Designing a nanobody against a DUF1572 domain-containing protein

The surface this nanobody covers is largely helical, with a hydrophobic patch, a polar and positively charged flank, and a short strand nearby. It belongs to a DUF1572 domain-containing protein from the Bacteroidota/Chlorobiota group. Every structure and every effect on binding here is a computational judgment of a modelled interface, not a measurement.

Target sequence: MKNISALFIRHLDDLHKEISSYKNEKDIWKLTGDISNTPGNLCLHICGNLNFFIGNLIGNNGYVRYRDREFSDKNVSRARLLNLINETKNSVADILDKLNDEDFHKIYPDDRFGEKSTFAYIL

Starting nanobody: QVQLQESGGGLVQPGGSLRLSCAASGDTFTIMNVGWYRQSPGKQRELVATILAGVLRIHVYSVKGRFTISRENAKNAWYLQMNSLKPEDTGVYYCHAELLYTKDSWGQGTQVTVSS

Backbone model:
Amino acid sequence: MKNISALFIRHLDDLHKEISSYKNEKDIWKLTGDISNTPGNLCLHICGNLNFFIGNLIGNNGYVRYRDREFSDKNVSRARLLNLINETKNSVADILDKLNDEDFHKIYPDDRFGEKSTFAYIL
Amino acid sequence: QVQLQESGGGLVQPGGSLRLSCAASGDTFTIMNVGWYRQSPGKQRELVATILAGVLRIHVYSVKGRFTISRENAKNAWYLQMNSLKPEDTGVYYCHAELLYTKDSWGQGTQVTVSS
């Protein structure tokens, strides 16, 4: 899992750099070019996806995902976005690094998924 | 937008095998993760397997050693190889994709029936 963890961390570091690089904080929330979503909404969605599939499903960390808000929320501060990225990095690293020591993950009851067995397999 | 089409379901005896296929079309470069869910009679739809970011394969424990998710990026397709099928695997299987810019895409579902 170290190679997999490093991949996600690298992408989150790139996202952190992108969000940090805007001269005007307002530009984080502007549509540009042919992109149908703002940089801020992409940040929310990427973090939401990783926190749900890695944080909640694999790590059972209680993350509650509001998927619709990932596309509709606007004007979250840059500081809050950067903190969210850092929190996501820490969760991903902690969970996936522990997974390297076991071939199979624990079973967690979850009404959304019934009897849940998480099994991570790295190629 | 991404459209998904499943194939490969059917009726099979216990111990048999099936291979489900999902073909994706449209803006397939926007796909973040791909997967398979199933819904058994009287139960909620549940995750069977997913590939997150093209690299992390997650399978539920109840299919360990029997089912394998795979992806063929060149064909915009992913598969669920189902071996050693049991009656409890009976249900409707849905392919699934989470997308960068919009809400998830789902297939229409394919029936898998495991019966003697």
């Amino acid at each position: 899992m170290k190679n997999i963890s490093a991949l996600f961390i690298r992408h989150l570091d790139d996202l952190h750099k992108e969000i940090s690089s805007y001269k005007n904080e307002k530009d984080i929330w502007k549509l540009t070019g042919d992109i149908s979503n703002t940089p801020g909404n992409l940040c929310l969605h990427i973090c939401g996806n990783l926190n749900f599939f890695i944080g909640n499903l694999i790590g059972n960390n209680g993350y509650v995902r509001y998927r619709d808000r990932e596309f509709s929320d606007k004007n979250v501060s840059r500081a809050r976005l950067l903190n969210l990225i850092n929190e996501t990095k820490n969760s991903v690293a902690d969970i996936l690094d522990k997974l390297n020591d076991e071939d199979f993950h624990k079973i967690y009851p979850d009404d959304r998924f019934g009897e849940k067995s998480t099994f991570a397999y790295i190629l | 937008q991404v459209q998904l089409q499943e194939s490969g379901g059917g009726l099979v005896q216990p111990g048999g095998s099936l291979r489900l296929s999902c073909a994706a079309s449209g803006d397939t470069f926007t796909i973040m993760n791909v997967g398979w869910y199933r819904q058994s009679p009287g139960k909620q739809r549940e995750l069977v397997a997913t590939i997150l970011a093209g690299v992390l394969r997650i399978h539920v424990y109840s299919v360990k050693g029997r089912f394998t998710i795979s992806r063929e990026n060149a064909k915009n397709a992913w598969y669920l190889q189902m071996n050693s099928l049991k009656p409890e695997d009976t249900g409707v299987y849905y392919c699934h994709a989470e997308l960068l810019y919009t809400k998830d895409s789902w297939g229409q579902g394919t029936q898998v029936t495991v019966s003697s």

Residues are numbered sequentially along each chain, not by an antibody scheme. At the start, the binder's CDR2 loop lies on the hydrophobic patch around target Phe8 and Phe53, CDR1 meets target His45 and Asn49, and CDR3 reaches target Asn37, Arg65 and Arg67. All changes are in the binder, and each variant is compared with the parent sequence, the best design so far.

Problem: What does Arg57Ile+Leu99Thr, in CDR2 and CDR3, do to binding?

Solution: The variant is predicted to bind more tightly and becomes the parent sequence. Arg57 only grazes the target, whereas Ile57 packs against target Tyr121 and Leu123 and pairs its backbone with Tyr121, as suits a strand-favoring residue. Thr99 keeps the backbone hydrogen bond to target His45. The binder also shifts, and neither change can be credited alone.

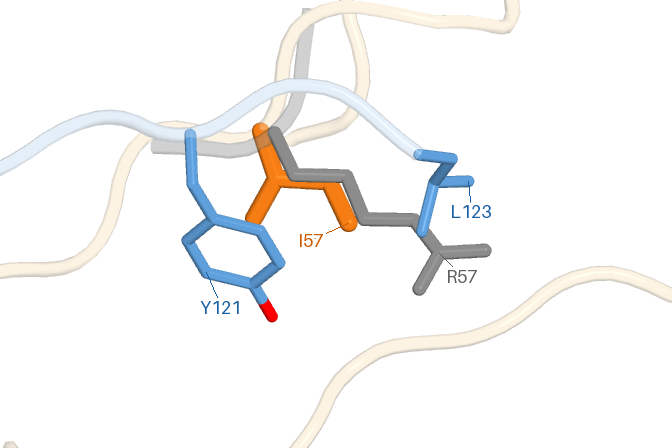
Arg57Ile beside target Tyr121 and Leu123, with the old side chain gray, the new one orange and target residues blue. Throughout, dashed lines are the polar contacts of just the one model drawn; the text follows the consensus of the predictions, so the two can differ.

Problem: How does Asn33Lys+Ile58Thr, in CDR1 and CDR2, fare?

Solution: It ranks far worse, and the model cannot place the binder reliably. In the parent sequence, Asn33 hydrogen-bonds to target Asn49, and binder Ile58 packs against target Phe53, Ile58 and Thr118. A long charged residue at 33 or a polar one at 58 could be responsible.

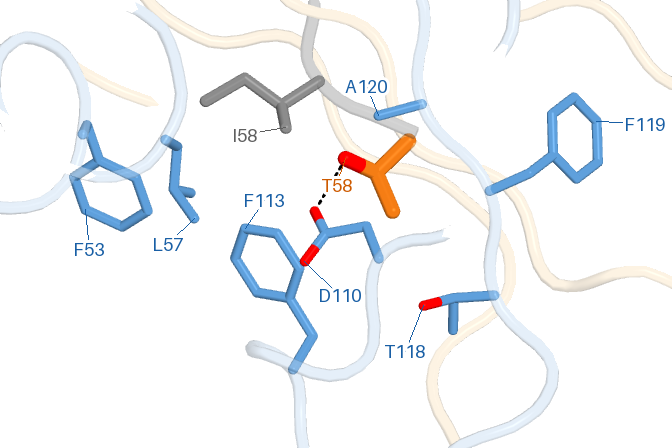
Ile58Thr with target residues including Phe53, Leu57 and Thr118.

Problem: What follows from Leu52Gly in CDR2?

Solution: This change is predicted to be highly damaging, again leaving no dependable binding pose. Leu52 sits against target Phe8, Phe53 and Ile54. Glycine has no side chain to cover that hydrophobic surface, and may also loosen the loop.

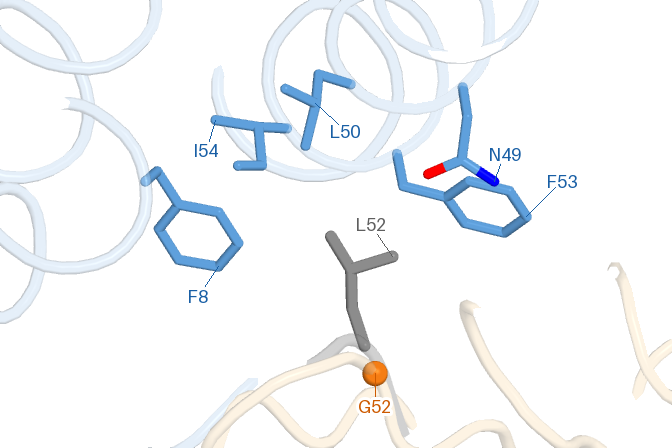
Leu52Gly with target Phe8, Leu50, Phe53 and Ile54.

Problem: How does Thr50Phe+Val55Ala+Leu100Ile+Tyr101Arg, spanning CDR2 and CDR3, compare?

Solution: It is predicted to bind much more weakly. Phe50 still meets target Phe53, but Ala55 loses the packing on target Ile4 and the backbone bond to Leu123. Ile100 keeps target Leu42 and gains a backbone bond to Asn37 while losing Ile46, and Arg101 only brushes the loop that Tyr101 rests on. Thinner packing is a plausible cause, though no change is isolated.

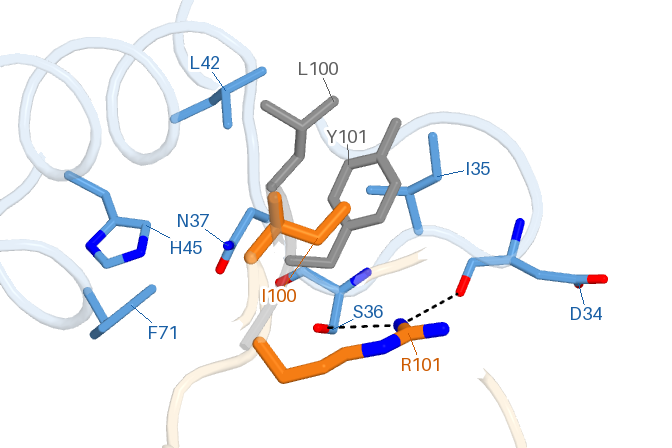
Tyr101Arg and Leu100Ile with target Ile35, Asn37, Leu42 and Phe71.

Problem: What is the effect of Met32His in CDR1?

Solution: It is predicted to weaken binding greatly. Met32 lies against target His45 and Asn49. His32 gains a hydrogen bond to His45 but leaves Asn49, and several CDR3 contacts disappear. Flexible methionine probably fits this helix face better than a rigid polar ring.

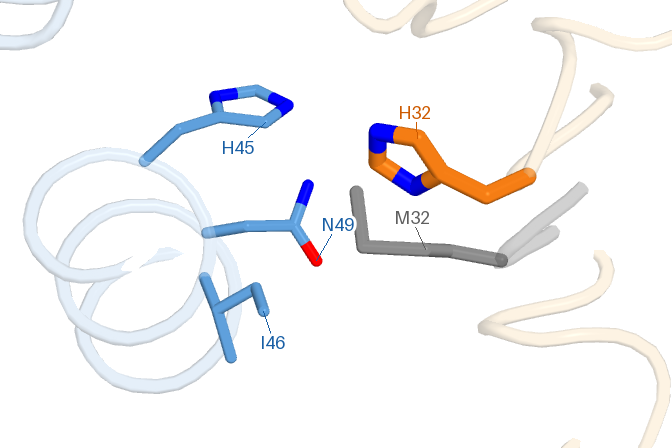
Met32His with target His45, Ile46 and Asn49.

Problem: What happens with Thr50Trp in CDR2?

Solution: The variant ranks far worse. Both residues touch target Phe53, but with tryptophan, binder Ile58 loses that ring and the backbone pairing with target Tyr121 and Leu123 gives way to bonds with Thr118. The bulky side chain seems to push CDR2 out of register.

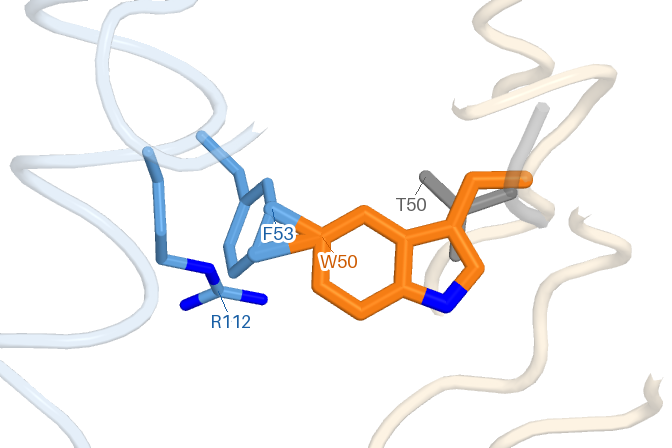
Thr50Trp with target Phe53 and Arg112.

Problem: How does Glu98Asn in CDR3 affect binding?

Solution: It is predicted to weaken binding. Asn98 preserves the hydrogen bond to target Asn49 but, being neutral, cannot keep the salt bridge to target Arg65. This suggests that negative charge is useful beside the target's arginines.

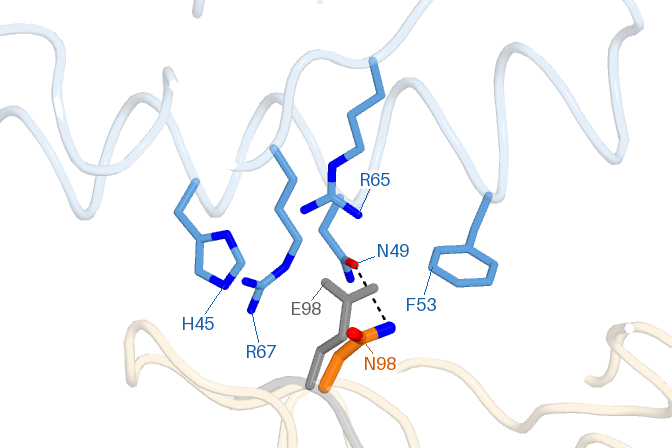
Glu98Asn with target His45, Asn49, Arg65 and Arg67.

Problem: What does Asn33Ile in CDR1 do?

Solution: It is predicted to be strongly damaging. Ile33 still packs against target Phe53, but its hydrocarbon side chain cannot hydrogen-bond to target Asn49, and neighboring binder Met32 loses its contacts too. The asparagine pairing probably holds CDR1 in place.

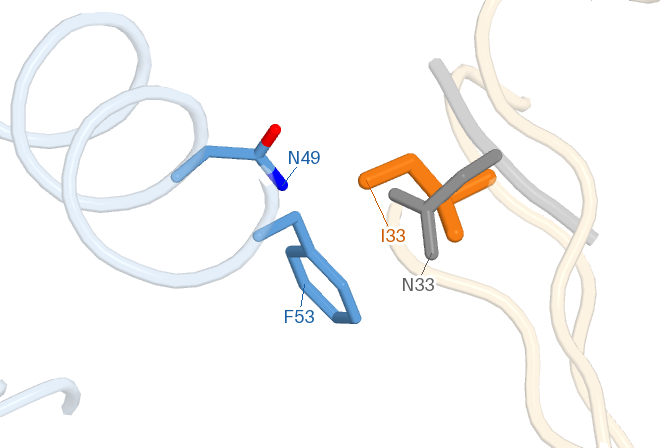
Asn33Ile with target Asn49 and Phe53.

Problem: How does Val34Met+Val55Ile+Ile57Lys+Tyr101His, across all three loops, rank?

Solution: It ranks better and becomes the parent sequence. Position 34 has no lasting target contact either way. Ile55 adds target Leu7 to its packing on Ile4, while the backbone pairing at 55 and 57 is lost, and Lys57 and His101 touch the target only lightly. Binder Thr102 gains hydrogen bonds to target Asn37 and Arg67. These gains may outweigh the losses, but the credit cannot be divided.

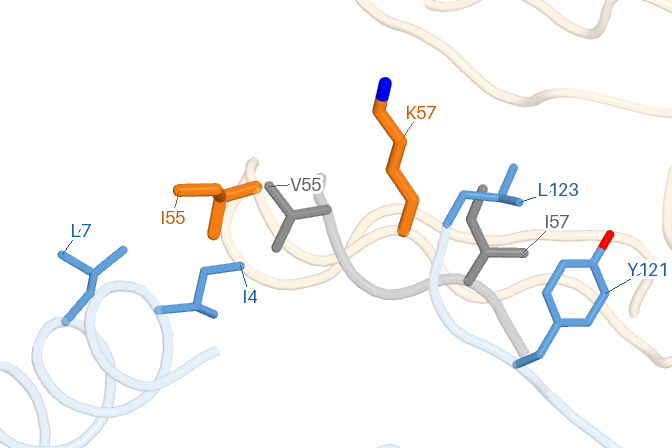
Val55Ile and Ile57Lys with target Ile4, Leu7, Tyr121 and Leu123.

Problem: What comes of Thr50Ser+Leu52Ile in CDR2?

Solution: The variant is predicted to bind far more weakly. Ser50 loses target Phe53, and Ile52 keeps target Phe8 but trades Leu50 and Ile54 for Phe53. Binder Asn33 also loses its bond to target Asn49. Both changes are chemically modest, so this patch appears sensitive to exact shape.

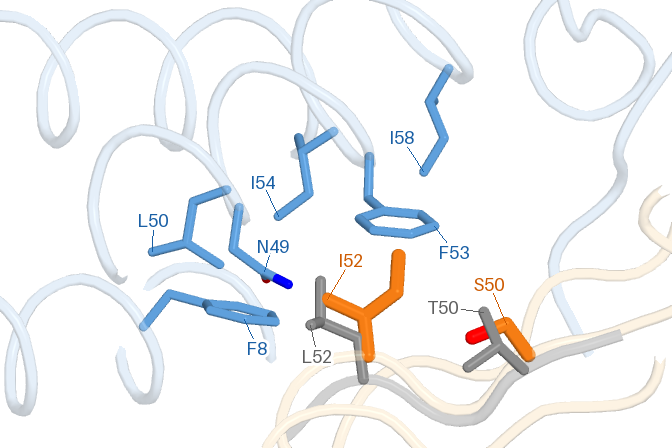
Leu52Ile and Thr50Ser with target Phe8, Leu50, Phe53 and Ile54.

Problem: What is the result of Ala53Met in CDR2?

Solution: It is predicted to strengthen binding and is carried into the parent sequence. Ala53 touches target Phe8, and the longer Met53 reaches target Leu50 as well, probably filling hydrophobic space that alanine leaves open. Nearby contacts rearrange, with binder Leu52 gaining target Phe53 and Ile55 moving from target Ile4 to Phe8.

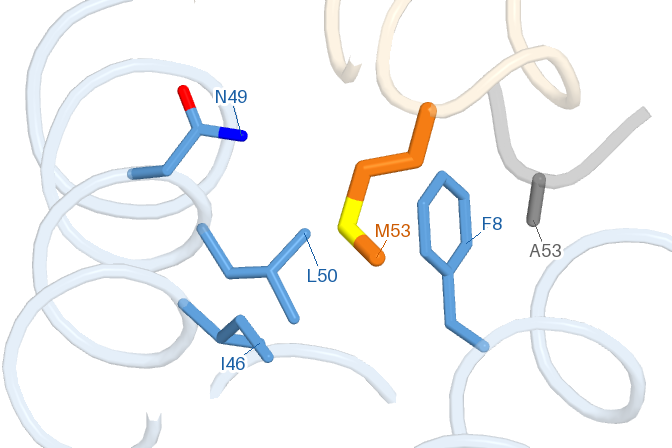
Ala53Met with target Phe8, Ile46, Asn49 and Leu50.

Problem: How does Met53Ala+Ile55Val+His101Tyr+Thr102Ser, in CDR2 and CDR3, fare?

Solution: It ranks worse. Ala53 gives up target Leu50, Val55 gives up Phe8, and Ser102 loses threonine's hydrogen bonds to Asn37 and Arg67. Tyr101 packs against target Ile35, Asn37 and Leu42 more fully than histidine, apparently without making up the difference.

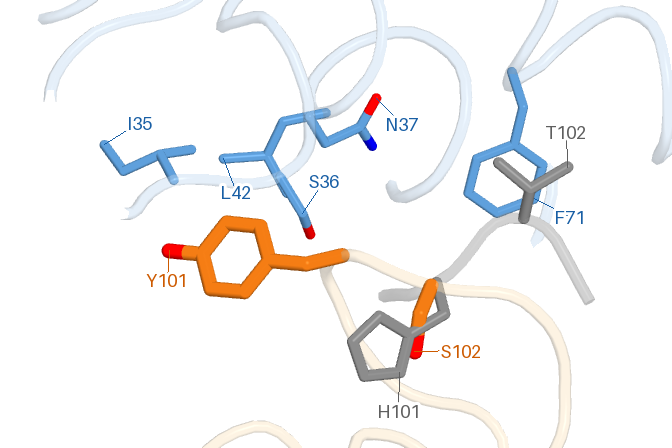
His101Tyr and Thr102Ser with target Ile35, Asn37, Leu42 and Phe71.

Problem: What does His59Tyr+Leu100His, in CDR2 and CDR3, do?

Solution: It is predicted to be tolerated, ranking about level, and the parent sequence stays. Tyr59 exchanges packing on target Phe119 and Tyr121 for a backbone bond with Ile122. His100 retains leucine's packing on target Leu42 and its backbone bond to Asn37, which needs no particular side chain.

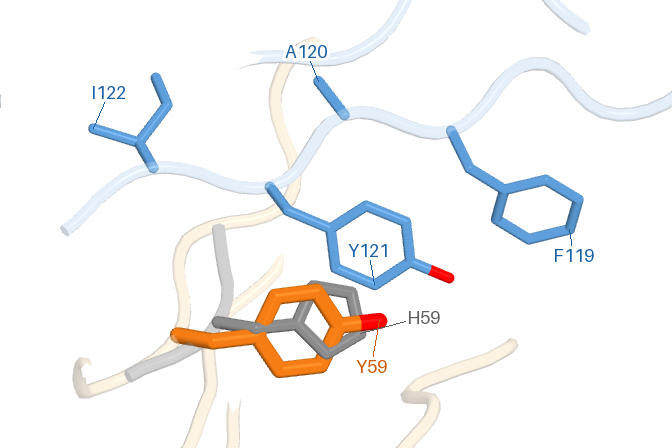
His59Tyr with target Phe119, Tyr121 and Ile122.

Problem: How does Ile58Leu+Asp104Tyr, in CDR2 and CDR3, compare?

Solution: It is predicted to bind much more weakly. Leu58 still packs against target Phe53 and Ile58, and Tyr104 lies against target Arg67, which Asp104 scarcely touches. Binder Thr102 loses its bond to target Asn37, and a negative charge near Arg67 is gone, but the contacts do not explain so large a drop.

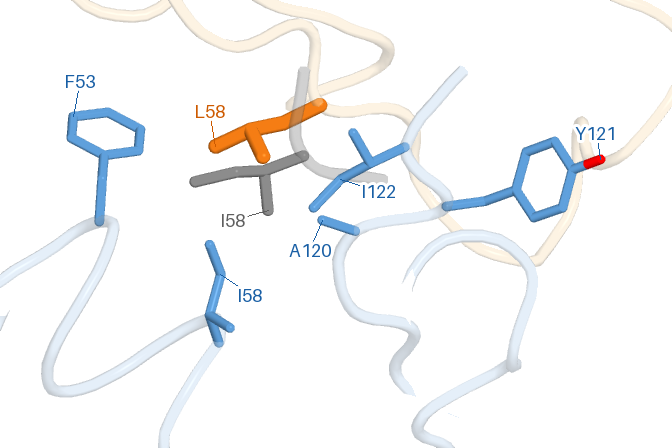
Ile58Leu with target Phe53, Ile58 and Tyr121.

Problem: What is the effect of Met53Ala+Thr99Leu, in CDR2 and CDR3?

Solution: It is predicted to weaken binding. Ala53 again loses target Leu50, while Leu99 keeps the backbone bond to target His45. The binder shifts, and its Glu98 and Thr102 lose hydrogen bonds to target His45 and Asn37, respectively. This fits the earlier benefit of Met53, though position 99 may contribute.

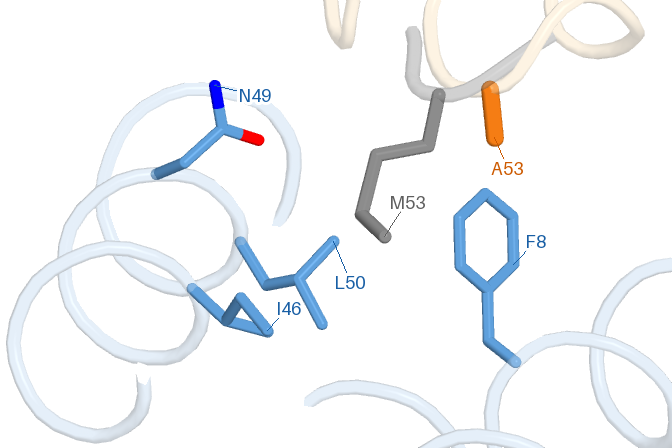
Met53Ala with target Phe8, Ile46, Asn49 and Leu50.

Problem: What happens with Lys57Thr in CDR2?

Solution: It ranks about the same and is not kept. Lys57 has no persistent target contact, while Thr57 pairs its backbone with target Thr118 and Ala120. Extra bonds along this strand evidently need not improve the prediction.

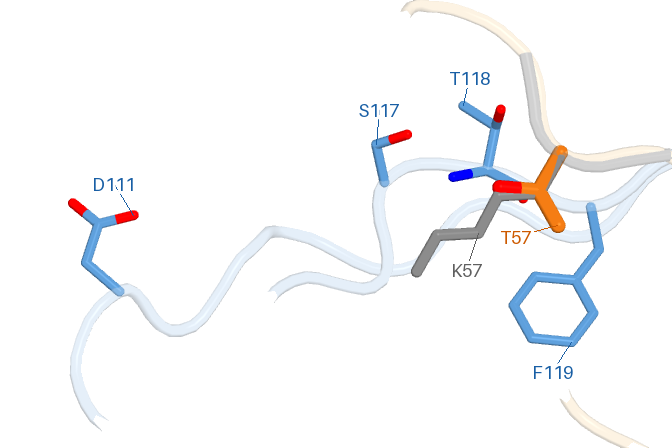
Lys57Thr with target Ser117, Thr118 and Phe119.

The best design is the Ala53Met variant, which carries Val34Met+Ala53Met+Val55Ile+Arg57Lys+Leu99Thr+Tyr101His relative to the start. It ranks far better than the starting nanobody, and its interface is predicted with confidence.

Final sequence: QVQLQESGGGLVQPGGSLRLSCAASGDTFTIMNMGWYRQSPGKQRELVATILMGILKIHVYSVKGRFTISRENAKNAWYLQMNSLKPEDTGVYYCHAETLHTKDSWGQGTQVTVSS

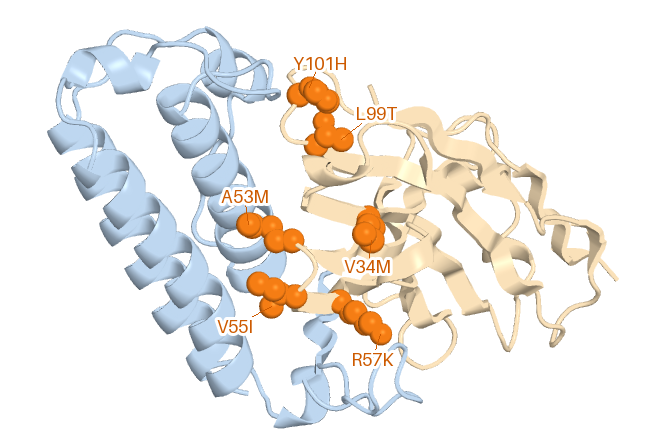
The final complex, with the target pale blue, the binder pale orange and side chains that differ from the start as orange spheres.

The predictions favor well-fitted hydrophobic side chains over target Leu7, Phe8, Leu50, Phe53 and Ile54. Binder Leu52 and Met53 have the most direct support, with Ile55, Ile58 and a compact Thr50 around them. Beside this patch, the predictions favor flexible Met32 against target His45, Asn33 bonded to target Asn49, and acidic Glu98 near the target's arginines. Thr102 bonds to target Asn37 and Arg67, though its contribution is not isolated. Position 57 appears permissive, and 59 and 100 accept the pair of changes tried. The predictions argue against removing the side chain at 52, adding bulk at 50, placing histidine at 32, and giving up the hydrogen bond at 33 or the charge at 98.